# Fitting a helical minibinder to the strands of a tail terminator

A site built largely from β-strands poses an awkward chemical problem. Nonpolar side chains lie beside charged ones and exposed backbone groups, so a binder must cover the greasy patches while compensating any polar group it strips of water. Here the target is a tail terminator protein, and the binder is a 71-residue minibinder. The structures and binding outcomes below are all predictions, with no measurements behind them.

Target sequence: MAATTAGAIKAHVEALGLSLPMFRDGPRPGQPLPYGVVTEGISIAQPLSSRGDFGDPDAEVVVTEQVQVDLIQQARDSAGRNTERYDLPGLLYRGLHGAQLTQAPGHVYGVRVLSMGRDPIVDNVVRHVLQLQLDRDLLPAT

Starting binder: SNGFSLSSPEFREILGKTLRKLVNEGYLEDVDGITLEKVKSMSGFSDEQAKEALRRIKKIFRAIQENSKLQ

Modelled complex:
């Protein structure tokens, strides 16, 4: 079980069989391409109780969380041959959109890829950015 | 407490799975289109449980919509 949503997404992508190492908060220096990075963004919480009482032991809170998944690839090898795996962005999209995060703590009842873009090639690196929205309950204290 | 409690692990587990199915079918964009029959078929809940589940699902989806506006 992952301790965080980002950890659960990392574990989920690594289980897809894409030969794509995933990192939270960036790879170690020298990590060969391709790899992916999961970065947590803003979280917004809203109570479900009609009374708005956060102290109610039966109250539930809905959390909506932004998560970014970066796919980082090498565009060409030393001989100028294409090394970009063109299928990877689509495979990530299909593996993430609507995903069941089996290692997430608590209930994640919505994982949606809101956008996917390909950045211009810079220094022989191709970057795809997937912006995710996750909807979940609060993780219970253990 | 009994199995009707909204805080029971059993109720929450089934509700969570139902929520995920509804999100995946696009109901976040059509909250008012979620019917009691849809909830019953996806969850296996009884009529009484499904009525309460439907009420809660709509509250959850409206909260998600409100959260999305604040991003």
């Amino acid at each position: 079980m992952a301790a965080t949503t980002a950890g659960a997404i990392k574990a989920h992508v690594e289980a897809l069989g894409l030969s794509l190492p995933m990192f939270r908060d960036g790879p170690r220096p020298g990590q060969p391409l391709p790899y992916g990075v999961v970065t947590e963004g803003i979280s917004i919480a809203q109570p479900l109780s009609s009374r708005g009482d956060f102290g109610d032991p039966d109250a539930e809170v809905v959390v909506t969380e932004q998560v970014q998944v970066d796919l980082i690839q090498q565009a060409r090898d030393s001989a100028g041959r294409n090394t970009e795996r063109y299928d990877l962005p689509g495979l990530l999209y299909r593996g993430l959109h609507g995903a069941q995060l089996t290692q997430a703590p608590g209930h994640v009842y919505g994982v949606r890829v809101l956008s996917m873009g390909r950045d211009p090639i810079v220094d022989n690196v191709v970057r795809h950015v997937l912006q995710l929205q996750l909807d979940r309950d609060l993780l219970p204290a253990t | 407490s009994n199995g009707f409690s909204l805080s029971s692990p059993e109720f929450r587990e089934i509700l969570g799975k139902t929520l995920r199915k509804l999100v995946n079918e696009g109901y976040l964009e059509d909250v008012d289109g979620i019917t009691l029959e849809k909830v019953k078929s996806m969850s296996g809940f009884s009529d009484e449980q499904a009525k309460e589940a439907l009420r809660r699902i709509k509250k959850i989806f409206r909260a998600i919509q409100e959260n999305s506006k604040l991003q």

Each mutant is built on the best design so far, the incumbent, and compared with it. Substitutions are always in the binder.

## K59F and I60L

In helix 3, K59 hydrogen-bonds to the backbone of target L48, while I60 rests against target L48, V62 and Y109. The calculations indicate that K59F with I60L strongly disfavors complex formation. No reliable bound structure emerges. Losing the lysine's hydrogen bond or reshaping the neighboring nonpolar contact could be responsible, and the pair cannot separate the two.

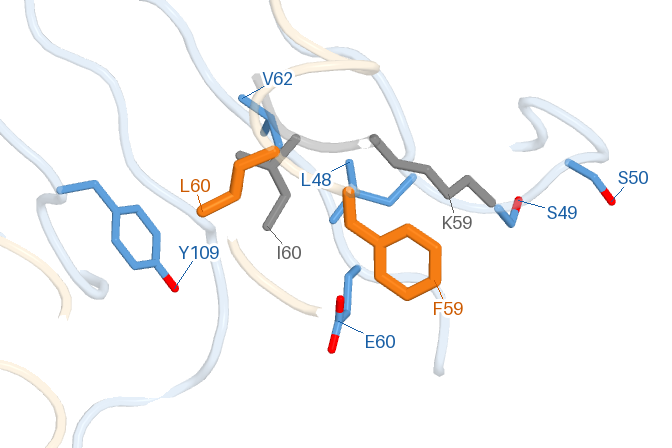
K59F and I60L, with old side chains in gray, new ones in orange, and target residues including L48, V62 and Y109 in blue. Here and below, any dashes link polar atoms that lie close in one sampled model; some don't hold up in repeat predictions, and the text doesn't count them.

## L19Y

L19, in helix 1, lies against target Y109. Relative to the incumbent, L19Y makes the predicted interaction much weaker. The mutant cannot be placed on the target with confidence, possibly because a rigid phenol needs more room than the leucine leaves.

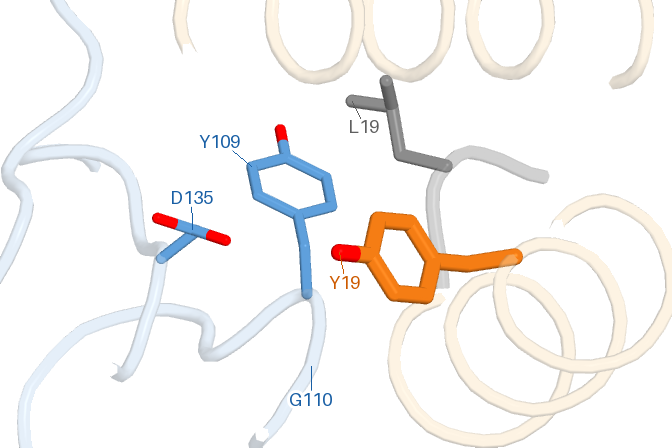
L19Y beside target Y109, G110 and D135.

## N67T

N67, in helix 3, hydrogen-bonds to target T64 and the backbone of target I44 and V62, and also packs against I44 and T64. With N67T, predicted affinity falls. The bound geometry is uncertain, but threonine is shorter and lacks the amide, so it probably cannot reach the same partners.

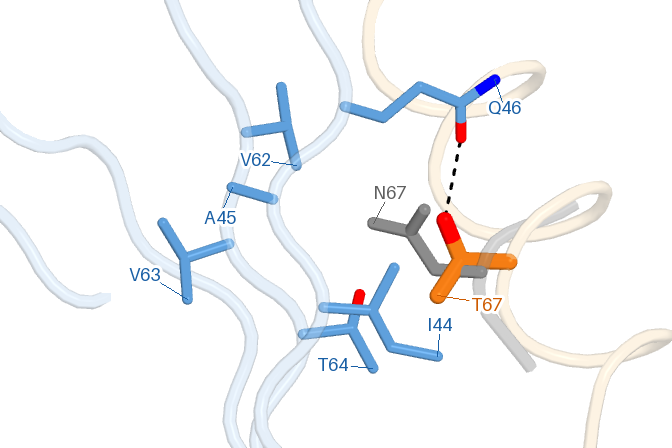
N67T with target I44, V62 and T64.

## A63Y

The methyl group of A63, in helix 3, touches target V62. By calculation, A63Y heavily disfavors association. There is no dependable model of the complex, though a large ring here would plausibly hold the helix away from the strands. The starting design remains the incumbent.

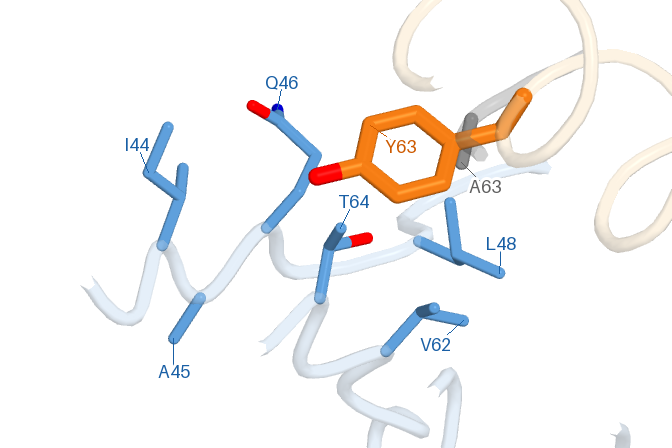
A63Y near target Q46, L48 and V62.

## R20H

R20, in helix 1, leans on target Q100 and Y109. Compared with the incumbent, R20H makes the modelled interaction much stronger, and this mutant takes over.

Histidine keeps both contacts, adds target G98, V108 and G110, and hydrogen-bonds to target Q100 and the backbone of A99. A compact ring with polar nitrogens seems well suited to a spot with so much accessible backbone. That apparently outweighs two losses: binder V23 leaves target G110, and binder N67 gives up its bond to the target I44 backbone.

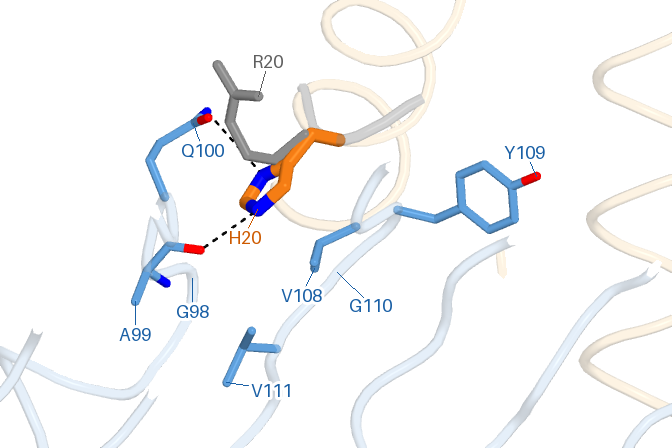
R20H among target G98, A99, Q100, V108, Y109 and G110.

## K59Y

In the new incumbent, K59 of helix 3 forms a salt bridge with target D53. When the binder takes K59Y, computed affinity drops sharply. Tyrosine settles against target L48, but the salt bridge is gone, as is a second one from binder R55 to the same aspartate. The added packing appears to be poor compensation for the lost charge pairing.

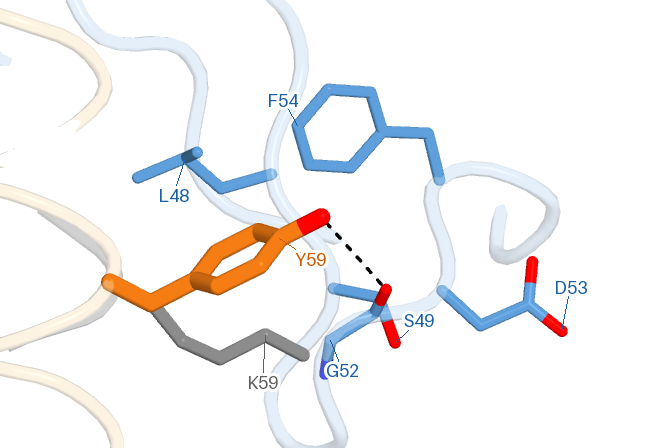
K59Y near target L48, D53 and F54.

## L19F

Binder L19 still contacts target Y109. The calculations indicate that L19F strongly disfavors the complex, and they yield no trustworthy arrangement for it. Since phenylalanine fares like tyrosine, the likely trouble is the aromatic ring's bulk or shape rather than the hydroxyl.

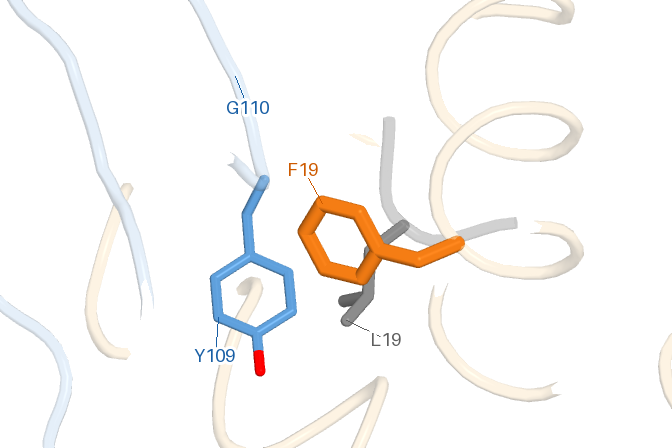
L19F next to target Y109 and G110.

## I64M

I64, in helix 3, sits against target D135. Relative to the incumbent, I64M makes the predicted interaction neither stronger nor weaker. Methionine preserves that contact, and binder L15 gains one with target F54. A flexible nonpolar chain seems an adequate stand-in, but without a clear advantage it is not carried forward.

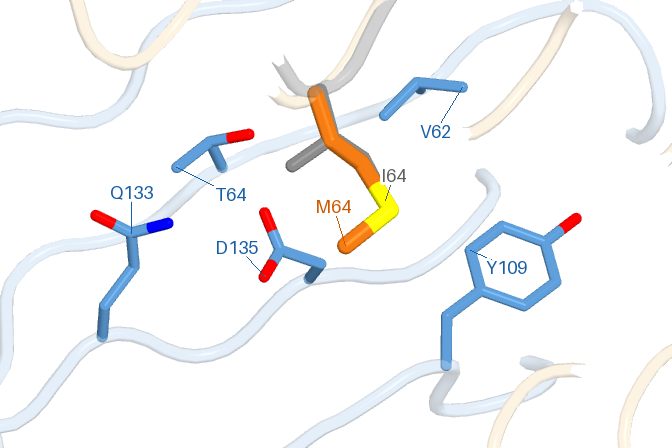
I64M with target V62, Y109 and D135.

## H20R and L28D

H20 hydrogen-bonds to target A99 and Q100 and packs among the surrounding residues, while L28, in a binder loop, only grazes target R112. With H20R and L28D together, expected affinity falls steeply. No convincing complex results. Undoing the favorable histidine could explain this, so the effect of an aspartate near target R112 remains unknown, except that it provides no rescue.

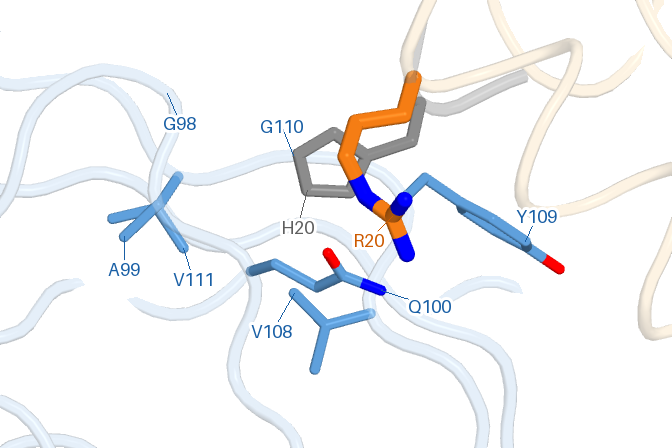
H20R, from the mutant also carrying L28D, near target A99, Q100 and Y109.

## H20R and A63V

This mutant alters the same H20 network in helix 1, along with A63, which touches target V62 from helix 3. The calculations indicate that H20R with A63V disfavors complex formation.

Arginine hydrogen-bonds to target Q100 and touches Y109, but lacks the histidine's backbone bond and broader packing. Valine reaches target L48 as well as V62, and binder R55 loses its salt bridge to target D53. The reversion is the probable cost. Valine may be tolerated, but it is not tested alone.

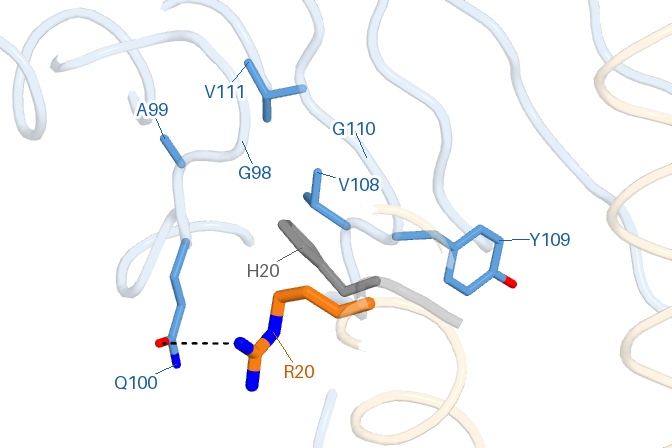
H20R, from the mutant also carrying A63V, near target G98, Q100 and Y109.

## R56L and N67Q

In helix 3, R56 lies on target F54, and N67 hydrogen-bonds to target T64 and the backbone of V62. Against the incumbent, R56L with N67Q makes the modelled interaction far weaker. The binding mode is unresolved. Glutamine may overshoot the asparagine's partners, which would fit with threonine falling short, but the loss of arginine could also be to blame.

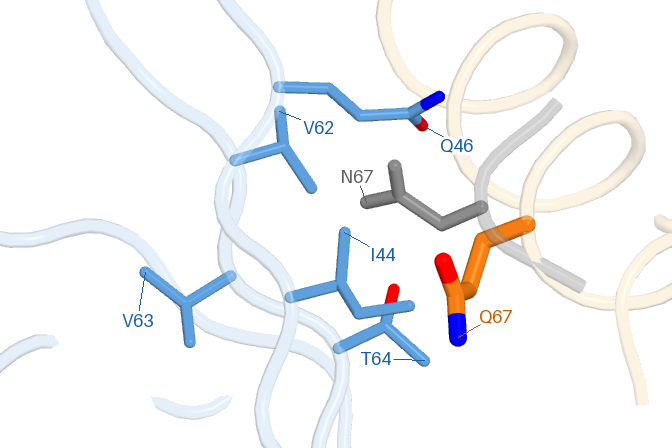
N67Q beside target I44, V62 and T64.

## E13Y

E13, in helix 1, hydrogen-bonds to target H107. Once E13Y is introduced, predicted affinity declines. Tyrosine loses that bond and merely brushes T142, the target's last residue, so the ring probably finds little useful surface to cover. The R20H mutant is still the incumbent.

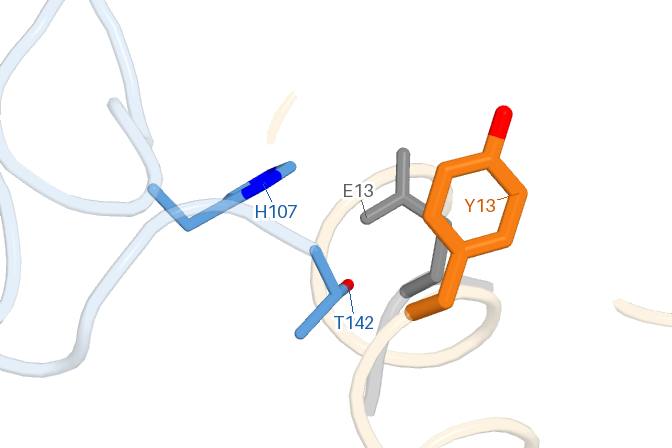
E13Y with target H107 and T142.

## L6V and V23T

L6 lies in a binder loop with no persistent target contact, and V23, in helix 1, touches target R112. The calculations indicate that L6V with V23T favors complex formation, and both are carried forward.

V6 likewise has no steady partner. T23 keeps the R112 contact, touches target G110 and hydrogen-bonds to the backbone of target Y109. Threonine offers nearly valine's shape plus a hydroxyl, making it the likelier contributor, although neither substitution is isolated.

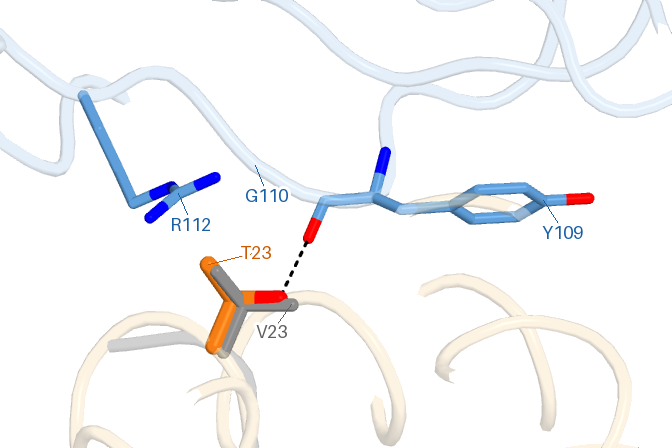
V23T against target Y109, G110 and R112.

## L19I

L19 continues to meet target Y109 from helix 1. Relative to the incumbent, L19I makes the predicted interaction stronger, and it is kept. Isoleucine holds the same contact, and binder I64 now reaches Y109 too. Moving the branch point without adding volume may let both helices fit more closely around the tyrosine.

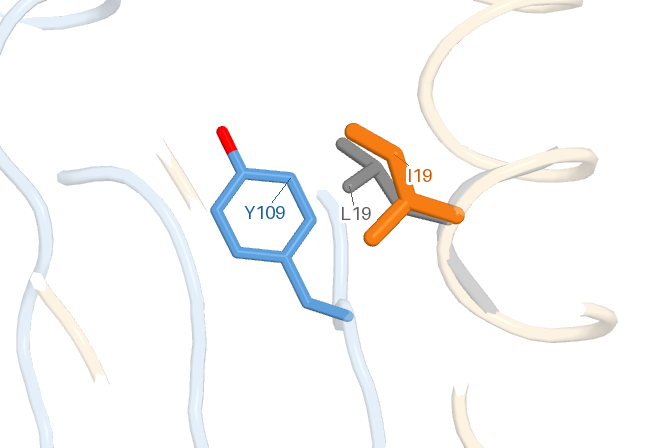
L19I beside target Y109.

## E13R and E66W

E13 hydrogen-bonds to target H107, while E66, in helix 3, scarcely reaches target Q46. With E13R and E66W, computed affinity holds about steady, so the incumbent stays.

Arginine only skims H107, and tryptophan packs against Q46. Two hydrogen bonds disappear elsewhere, from binder R56 to the target D53 backbone and from the binder A63 backbone to target Q46. Gains and losses may cancel, or these contacts may matter only modestly.

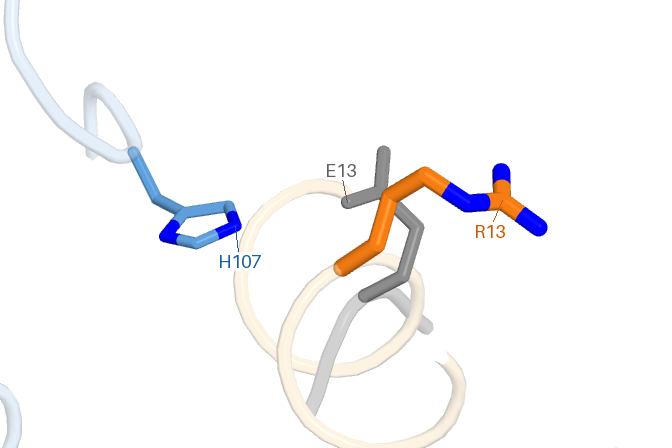
E13R near target H107.

## I64N

I64, in helix 3, now contacts both target Y109 and D135. The calculations indicate that I64N greatly disfavors association, and it is not kept. No credible bound structure is available. Because methionine is tolerated here, the likely problem is placing a shorter, polar side chain where nonpolar packing is needed.

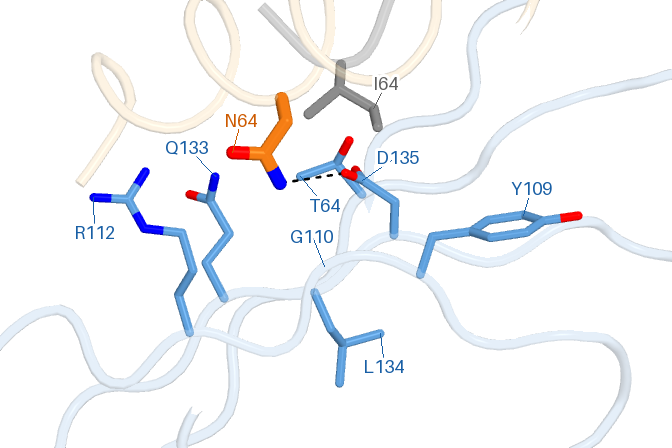
I64N among target Y109, Q133 and D135.

## What this target wants from a binder

The best design overall carries L6V, L19I, R20H and V23T. Its predicted binding is far better than that of the starting design, and its interface is modelled with confidence.

Final binder: SNGFSVSSPEFREILGKTIHKLTNEGYLEDVDGITLEKVKSMSGFSDEQAKEALRRIKKIFRAIQENSKLQ

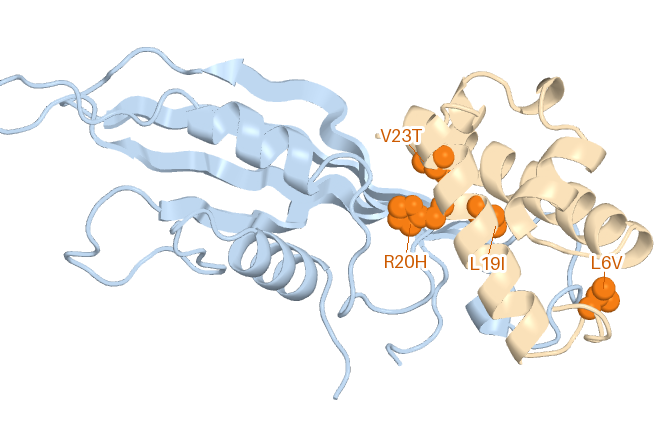
The whole final complex, with the target in pale blue, the binder in pale orange and side chains that differ from the start as orange spheres.

The predictions favor compact side chains around target Y109. On binder helix 1, that means an aliphatic residue at 19, with isoleucine the best tried, and histidine at 20 to combine close packing with hydrogen bonds to target A99 and Q100. Threonine at 23 adds a bond to the target backbone, though its benefit is seen only together with L6V.

On helix 3, they favor lysine at 59 facing target D53, nonpolar side chains at 60 and 64, a small residue at 63, and asparagine at 67 to bond with target V62 and T64. The case for position 60 rests mainly on its contacts, since it never changes alone.

The models argue against aromatic rings at binder positions 19, 59 and 63, tyrosine at 13, arginine at 20, asparagine at 64 and threonine at 67. Across this site, they reward close fit and well-placed polar groups more than added bulk.